Biochemist: How does a nanobody grip helix ends and loops, where exposed backbone groups need hydrogen-bond partners right beside greasy and charged side chains?

Structural biologist: That is the problem posed by this four helix bundle protein from Bacteria candidate phyla. All structures and binding effects here come from computation, and none is a laboratory measurement.

Biochemist: The target, possibly one domain of the protein, is: MYNGPELNESINSFTDLNAWKKAHELVLDIYSVTKTFPREELFGLVSQMRRAGASVTSNIAEGFSRNSSKEKIQFYTTAKGSLTELQSQLMIGRDIGYMLSHNFDDLFKKSKVVHKLVNGLIKTSKSYVI

The starting nanobody, our initial template, is: QVQLQESGGGSVQAGGSLRLSCVASGSISSIGPMDWYRQAPGKQRELVAGINTLRQTEYGDFVKGRFTISRDNAKNTVYLQMDSLKPEDTAVYYCAARIRGRSGRYEDYWGHGTQVTVSS

The two are predicted to dock like this:
């Protein structure tokens, strides 16, 4: 269903959210860096990191689609939890030597940006709770 | 007690070559990624090259195929082969690594640096 431009020219879809855009970039980088991990990790750390990354973007998208501010906060908070899980997994990848130092630093920095933006979504959603 | 020590620096004419070495010593349980950085006077420290435990490598853009990083895990050593050196490569070169020592934790370690001077 087409929504007219006057309804939300800047924010028509979850894809317009800065939090989602930055999370999506991070997830794609996670898929790229995990391609280089040992094959023995395909159903281990690779699967876990990709799942955690995809969960961030999925929960942002789902929160956007909900009408209730309470439901929005629930999904955005879940996105934040998945992001923290991913950050822990990045540290594992760094320490056991699967990641180049630059890749870890870049991805971890990007994860902090996403964390801040998701917190912004939560704060905005809380401002509409009665 | 864990230490990183660089060696192999010195002076060379433009177009020449140098090979840097960095040895990790002390109570080492394991070594993660190992890197070379450089810092010229008045400039920020910048990544030259990095190598992980899978021997995958990365290089700073300015390297343009002139340098090669490698590691010897049996000797806890990382190397930087520097070919086709230019005056702009003049800097102090630092070894860095994440190392798991006696504490059981991985921590960042840095060497003291080795001077590389390239004259025209």
């Amino acid at each position: 269903m087409y929504n007219g431009p006057e309804l939300n020219e800047s924010i028509n879809s979850f894809t317009d959210l800065n939090a989602w855009k930055k999370a999506h970039e991070l997830v794609l980088d996670i898929y790229s860096v995990t391609k280089t991990f040992p094959r023995e990790e395909l159903f281990g750390l690779v699967s876990q990191m990709r799942r955690a990354g995809a969960s961030v973007t999925s929960n942002i998208a789902e929160g956007f689609s909900r009408n209730s501010s309470k439901e929005k906060i629930q999904f955005y908070t879940t996105a934040k939890g998945s992001l923290t899980e991913l950050q822990s997994q990045l540290m594992i990848g760094r320490d056991i030597g699967y990641m180049l130092s630059h890749n870890f630093d870049d991805l971890f920095k990007k994860s902090k940006v996403v964390h801040k933006l998701v917190n912004g979504l939560i704060k905005t959603s809380k401002s509409y709770v009665i | 007690q864990v230490q990183l020590q660089e060696s192999g620096g010195g002076s060379v004419q433009a177009g020449g070559s140098l090979r840097l070495s960095c040895v990790a010593s002390g109570s080492i349980s394991s070594i993660g990624p190992m890197d070379w950085y450089r810092q010229a006077p008045g400039k920020q420290r910048e990544l030259v090259a990095g190598i992980n435990t899978l021997r995958q490598t990365e290089y700073g853009d300015f390297v343009k195929g002139r340098f090669t990083i490698s590691r010897d895990n049996a000797k806890n050593t990382v190397y930087l082969q520097m070919d086709s050196l230019k005056p702009e490569d003049t800097a102090v070169y630092y070894c860095a690594a994440r190392i798991r020592g006696r504490s059981g934790r991985y921590e960042d370690y840095w060497g003291h640096g080795t001077q590389v001077t390239v004259s025209s």

Numbering runs sequentially along each chain, without an antibody scheme. What does T53V do in the binder's CDR2?

Structural biologist: Thr53 lies against target Gly97, hydrogen bonding to its backbone through both main chain and side chain. Predicted binding is essentially unchanged, so the template stays. Valine keeps the packing and main-chain bond, suggesting the hydroxyl is dispensable.

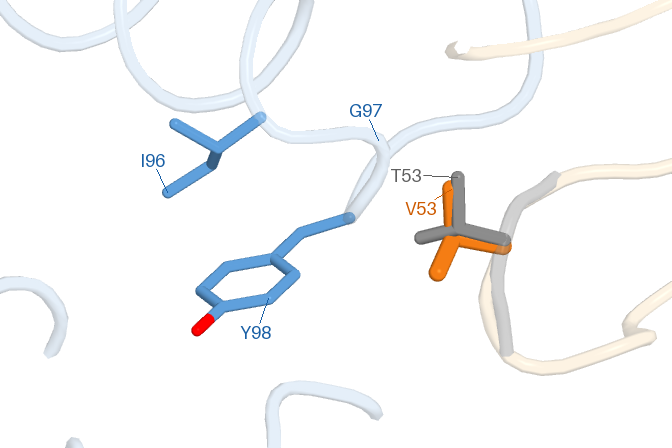
T53V near target Ile96, Gly97 and Tyr98, with the old side chain gray, the new one orange and target residues blue. Dashes in these pictures mark polar contacts in a single prediction; the description keeps to bonds found in a majority of the models.

Biochemist: What about E58D, also in CDR2?

Structural biologist: Glu58 rests on target Leu100 and His102 and hydrogen bonds to the His102 backbone. The predicted effect is positive, and this mutant becomes the template. Asp58 still touches His102 and now bonds to its side chain, perhaps because the shorter reach suits the ring.

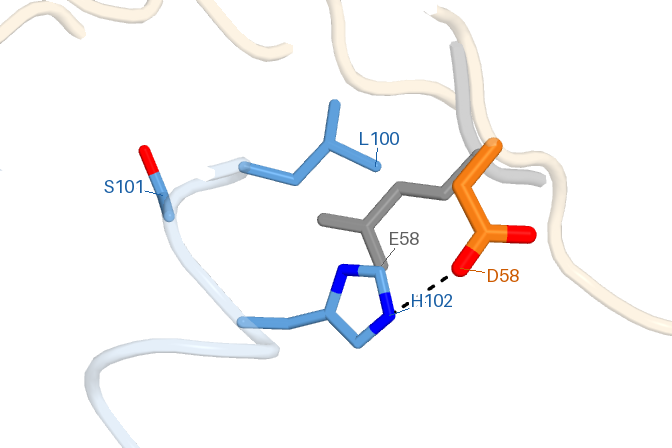
E58D beside target Leu100, Ser101 and His102.

Biochemist: And N52H together with T53Q?

Structural biologist: Asn52, in CDR2, hydrogen bonds to the target's Tyr98 backbone and contacts Leu100, while Thr53 holds Gly97. The modelled interaction gets much weaker, and no reliable binding arrangement emerges. Larger side chains may crowd this loop, but neither replacement can be singled out.

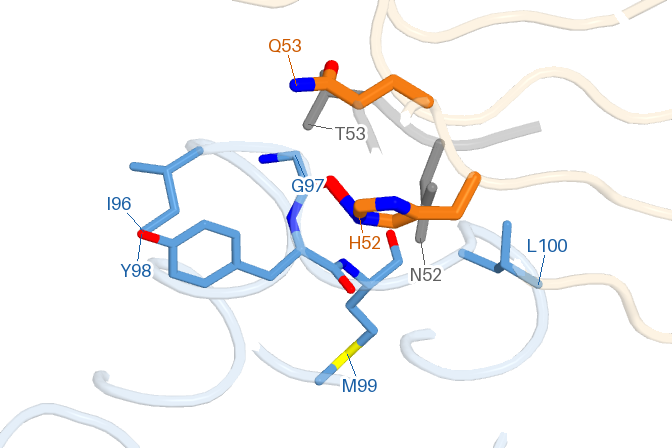
N52H and T53Q along target residues Ile96 to Leu100.

Biochemist: How does D35H with L54V fare?

Structural biologist: Asp35, in CDR1, hydrogen bonds to target Ser101, and Leu54, in CDR2, nestles against target Pro38 and Tyr98. Predicted binding is sharply reduced. The mutant's placement is uncertain, so I can only infer that histidine fits the serine poorly, valine reaches too little, or both.

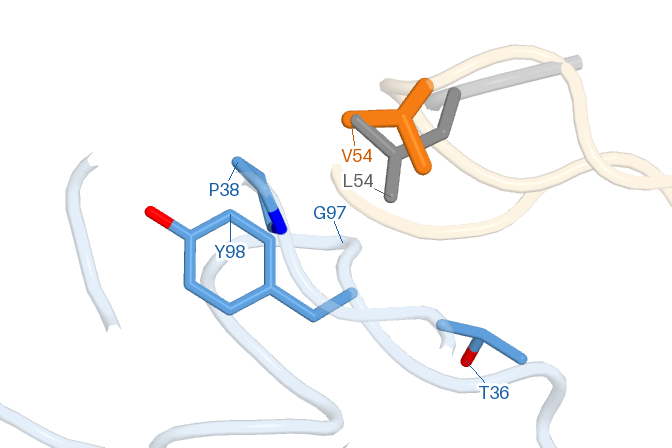
L54V near target Thr36, Pro38, Gly97 and Tyr98.

Biochemist: Suppose we combine N52T and Y106F.

Structural biologist: Asn52 bonds to the target's Tyr98 backbone; Tyr106, in CDR3, leans on target Asp95 and bonds to its backbone. The predicted effect is strongly negative, with no trustworthy complex to inspect. Both replacements alter a hydrogen-bonding group, so either could be responsible.

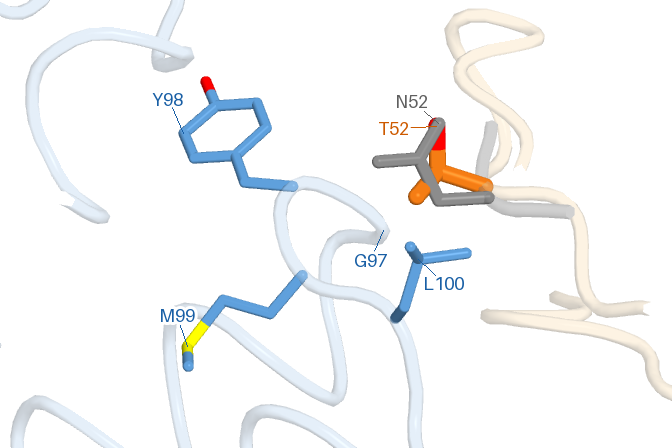
N52T beside target residues Gly97 to Leu100.

Biochemist: What happens with Y106F alone?

Structural biologist: This removes the hydroxyl that bonds to target Asp95. The modelled interaction stays about the same, and we keep the template. Phenylalanine still covers Asp95, although that bond disappears, as does the one from binder Asp58 to target His102. The ring seems sufficient, which implicates N52T in the previous mutant.

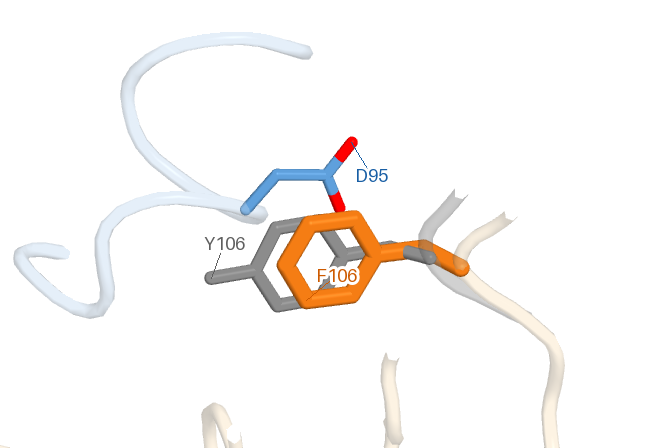
Y106F next to target Asp95.

Biochemist: Then how about L54D with Y106A?

Structural biologist: Leu54 covers target Pro38 and Tyr98, and the Tyr106 ring covers target Asp95. Predicted binding is greatly reduced, and the docking becomes unreliable. Putting a charge on a nonpolar patch and removing a ring could each be costly; this mutant cannot separate them.

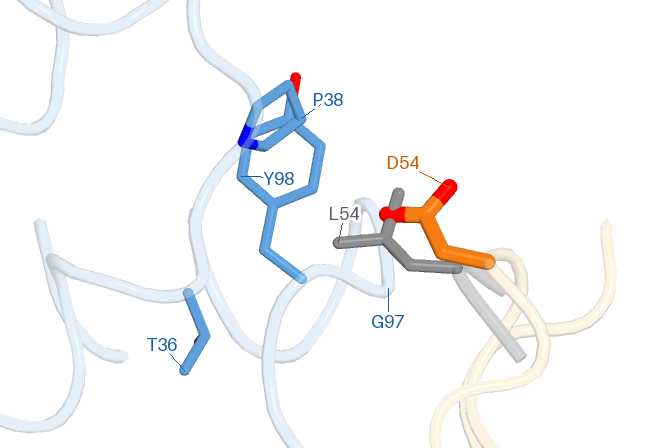
L54D near target Thr36, Pro38, Gly97 and Tyr98, with the mutant laid onto the earlier design's pose.

Biochemist: What do N52L and T57Y do together?

Structural biologist: Asn52 has its bond to the target's Tyr98 backbone, whereas Thr57, also in CDR2, only grazes target Leu100. The modelled interaction gets weaker, and no dependable orientation appears. Leucine's side chain cannot hydrogen bond, though the bulky tyrosine might also interfere.

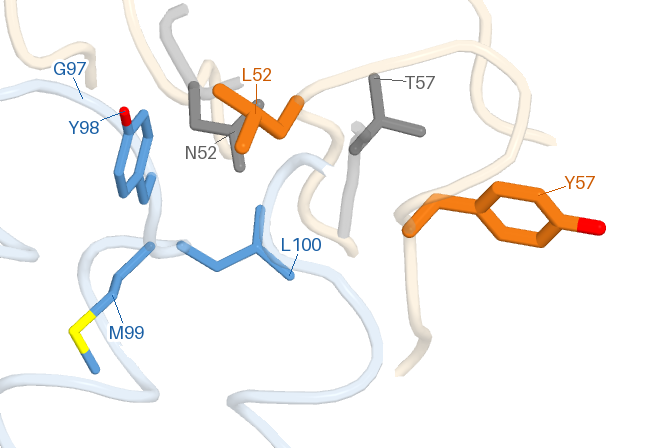
N52L and T57Y near target residues Gly97 to Leu100.

Biochemist: And P33V paired with T53V?

Structural biologist: Pro33, in CDR1, sits against target Ser101, and Thr53 against target Gly97. Predicted binding is greatly improved, and the template now carries both valines along with Asp58. Val53 keeps the main-chain bond and packing at Gly97, while Val33 just brushes target Met99, Leu100 and Ser101. Target His102 loses its contact with binder Leu47 and its bond to Asp58.

These contacts don't explain the gain. Replacing proline may let CDR1 settle differently, and T53V alone was neutral in the starting design, but without P33V alone the credit belongs to the pair.

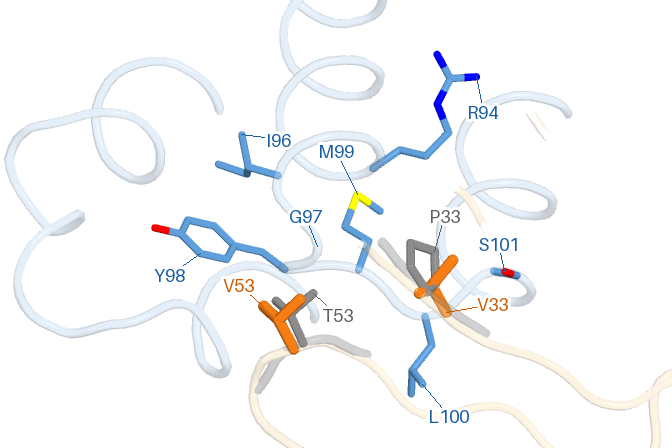
P33V and T53V near target Arg94 and residues Ile96 to Ser101.

Biochemist: What follows from Q56V with R98T?

Structural biologist: Gln56, in CDR2, hydrogen bonds to the target's Thr36 backbone. Binder Arg98, in CDR3, forms a salt bridge with target Asp95 while lying against the like-charged target Arg94. Here the predicted effect is strongly negative.

Val56 merely skims target Leu100, and Thr98 hardly reaches Asp95. Binder Leu54 leaves target Tyr98, and Tyr106 loses its bond to Asp95. Val33 gains packing with target Gly97 and Leu100, apparently too little to offset the lost polar contacts.

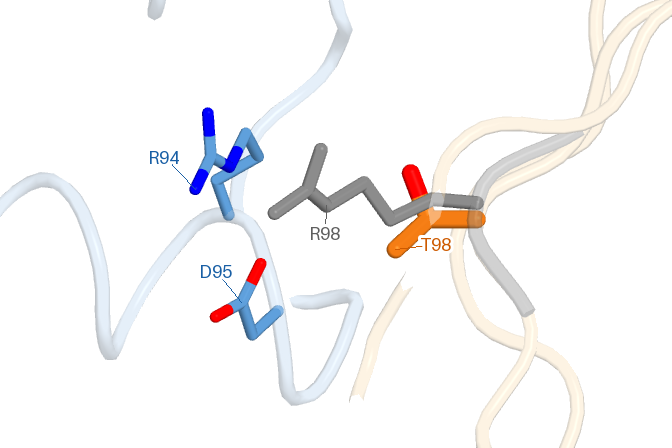
R98T beside target Arg94 and Asp95.

Biochemist: Consider I51V and V53P in CDR2.

Structural biologist: Ile51 lightly touches target Leu100, and Val53 pairs backbone to backbone with target Gly97. The modelled interaction gets far weaker. The binder shifts, neither new residue holds a steady contact, and Asn52 loses its bond to target Tyr98. Proline lacks an amide hydrogen and restricts the backbone, a plausible cause, although I51V may contribute.

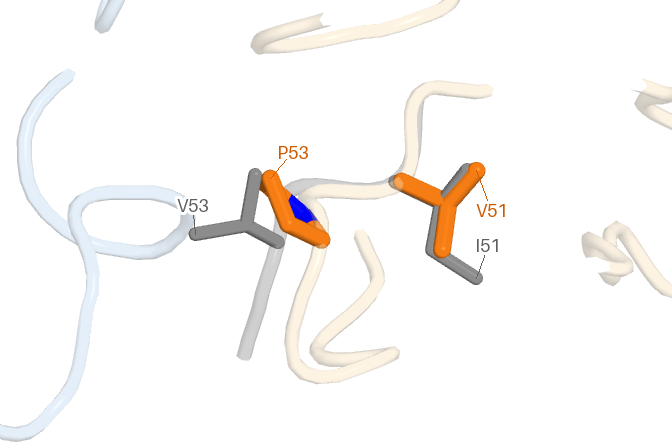
V53P and I51V, with the old binder laid onto the new pose and no target residue close enough to be drawn.

Biochemist: What about L54A by itself?

Structural biologist: Leu54 lies against target Pro38 and Tyr98. With alanine, predicted binding is reduced. The methyl group makes no lasting target contact, so this patch probably needs a longer nonpolar side chain, consistent with the earlier valine and aspartate mutants.

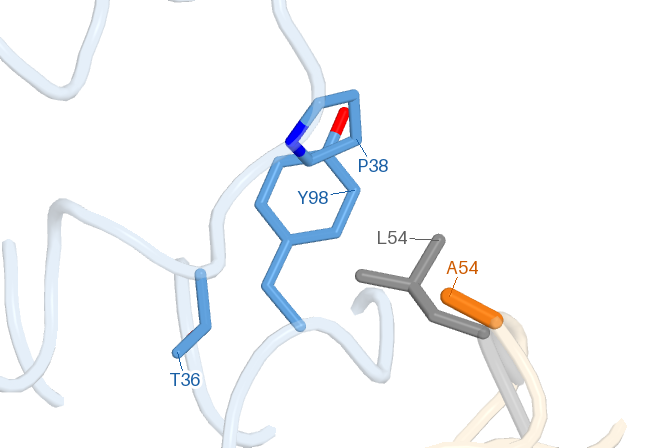
L54A near target Thr36, Pro38 and Tyr98.

Biochemist: How do N52D and Y106K behave together?

Structural biologist: Asn52 and Tyr106 bond to the backbones of target Tyr98 and Asp95, respectively. The predicted effect is heavily negative, and the binder finds no convincing position. Aspartate keeps asparagine's shape but loses its side-chain donor, and lysine gives up the ring. Either might matter, despite lysine's charge complementing Asp95.

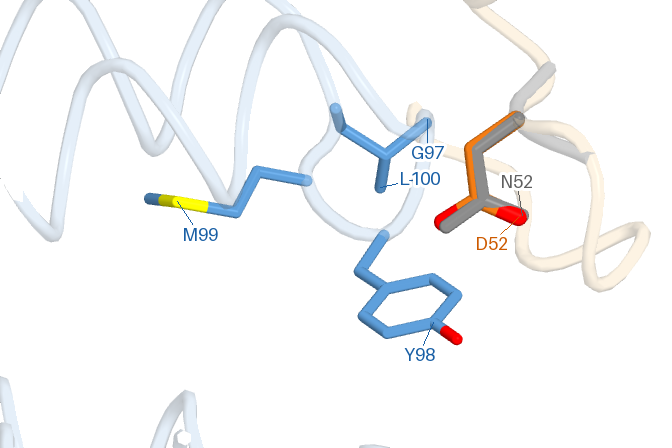
N52D beside target residues Gly97 to Leu100.

Biochemist: And D35Q alone?

Structural biologist: Asp35 supplies the hydrogen bond to target Ser101. The modelled interaction becomes much weaker. Gln35 makes only glancing contact with the serine, so polarity alone seems insufficient. Aspartate's short reach, its charge or both probably matter, which also fits the histidine mutant.

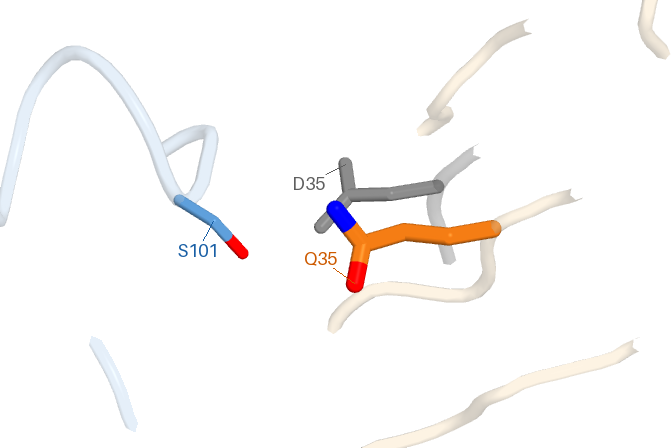
D35Q next to target Ser101.

Biochemist: What does V53I with D58E give?

Structural biologist: In this template, Val53 holds target Gly97 and Asp58 rests on target Leu100. Predicted binding is about unchanged, so neither replacement is kept. Ile53 retains the Gly97 contacts and reaches target Tyr98. Glu58 touches Leu100 and His102 and bonds to the backbones of target Ser101 and His102. Extra contacts need not help, and aspartate's earlier advantage may depend on its surroundings.

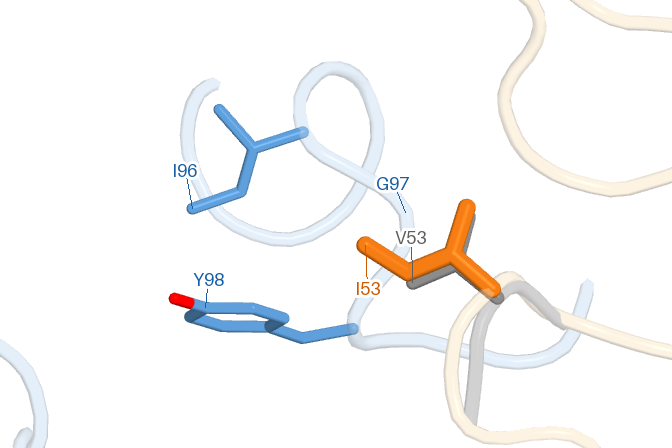
V53I near target Ile96, Gly97 and Tyr98.

Biochemist: What if we reverse a charge with R98E?

Structural biologist: Binder Arg98 sits between attraction to target Asp95 and repulsion from target Arg94. Predicted binding is severely reduced, with no credible complex. Glutamate could in principle pair with Arg94, but it forfeits the salt bridge and may repel Asp95. That bridge appears to be the priority, in line with the R98T mutant.

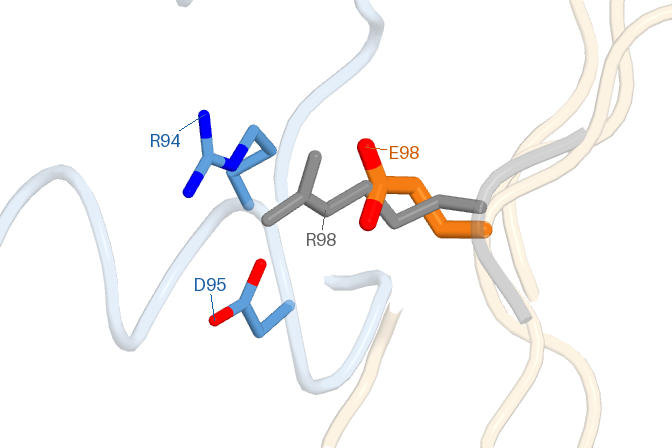
R98E beside target Arg94 and Asp95.

Biochemist: Which design comes out best overall?

Structural biologist: The template carrying P33V, T53V and E58D. Its predicted binding is greatly improved over the start, though confidence in the modelled interface is only moderate.

Its sequence is: QVQLQESGGGSVQAGGSLRLSCVASGSISSIGVMDWYRQAPGKQRELVAGINVLRQTDYGDFVKGRFTISRDNAKNTVYLQMDSLKPEDTAVYYCAARIRGRSGRYEDYWGHGTQVTVSS

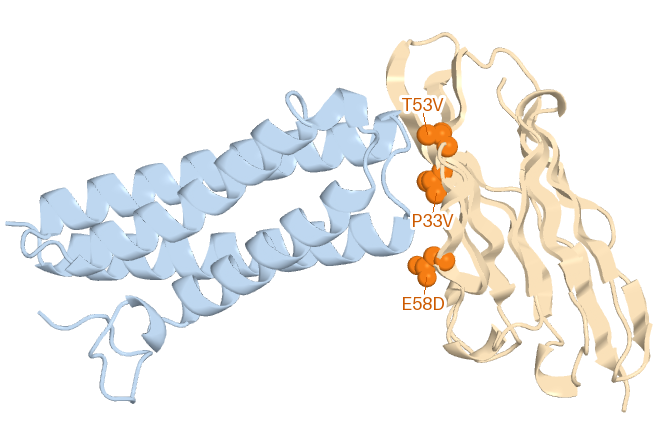
The whole final complex, with the target pale blue, the binder pale orange and side chains that differ from the start as orange spheres.

Biochemist: So what does this target want from a binder?

Structural biologist: The predictions favor binder Arg98 facing target Asp95, Asp35 bonding to target Ser101, and a nonpolar side chain of leucine's reach at binder position 54 against target Pro38 and Tyr98. Single replacements support each of these. They also favor keeping Asn52 and Gln56 for the target's backbone at Tyr98 and Thr36, although those change only in double mutants.

Binder position 53 should preserve the main-chain bond to target Gly97, as threonine, valine and isoleucine all do, and valines at 33 and 53 together give the largest predicted gain. Position 106 accepts either tyrosine or phenylalanine over target Asp95, and position 58 accommodates either acid, with aspartate ahead in the starting background.

The models argue against reversing the charge at binder position 98, lengthening the side chain at 35 or trimming the one at 54. On less direct evidence, they also discourage replacing Asn52, putting proline at 53 or removing the ring at 106.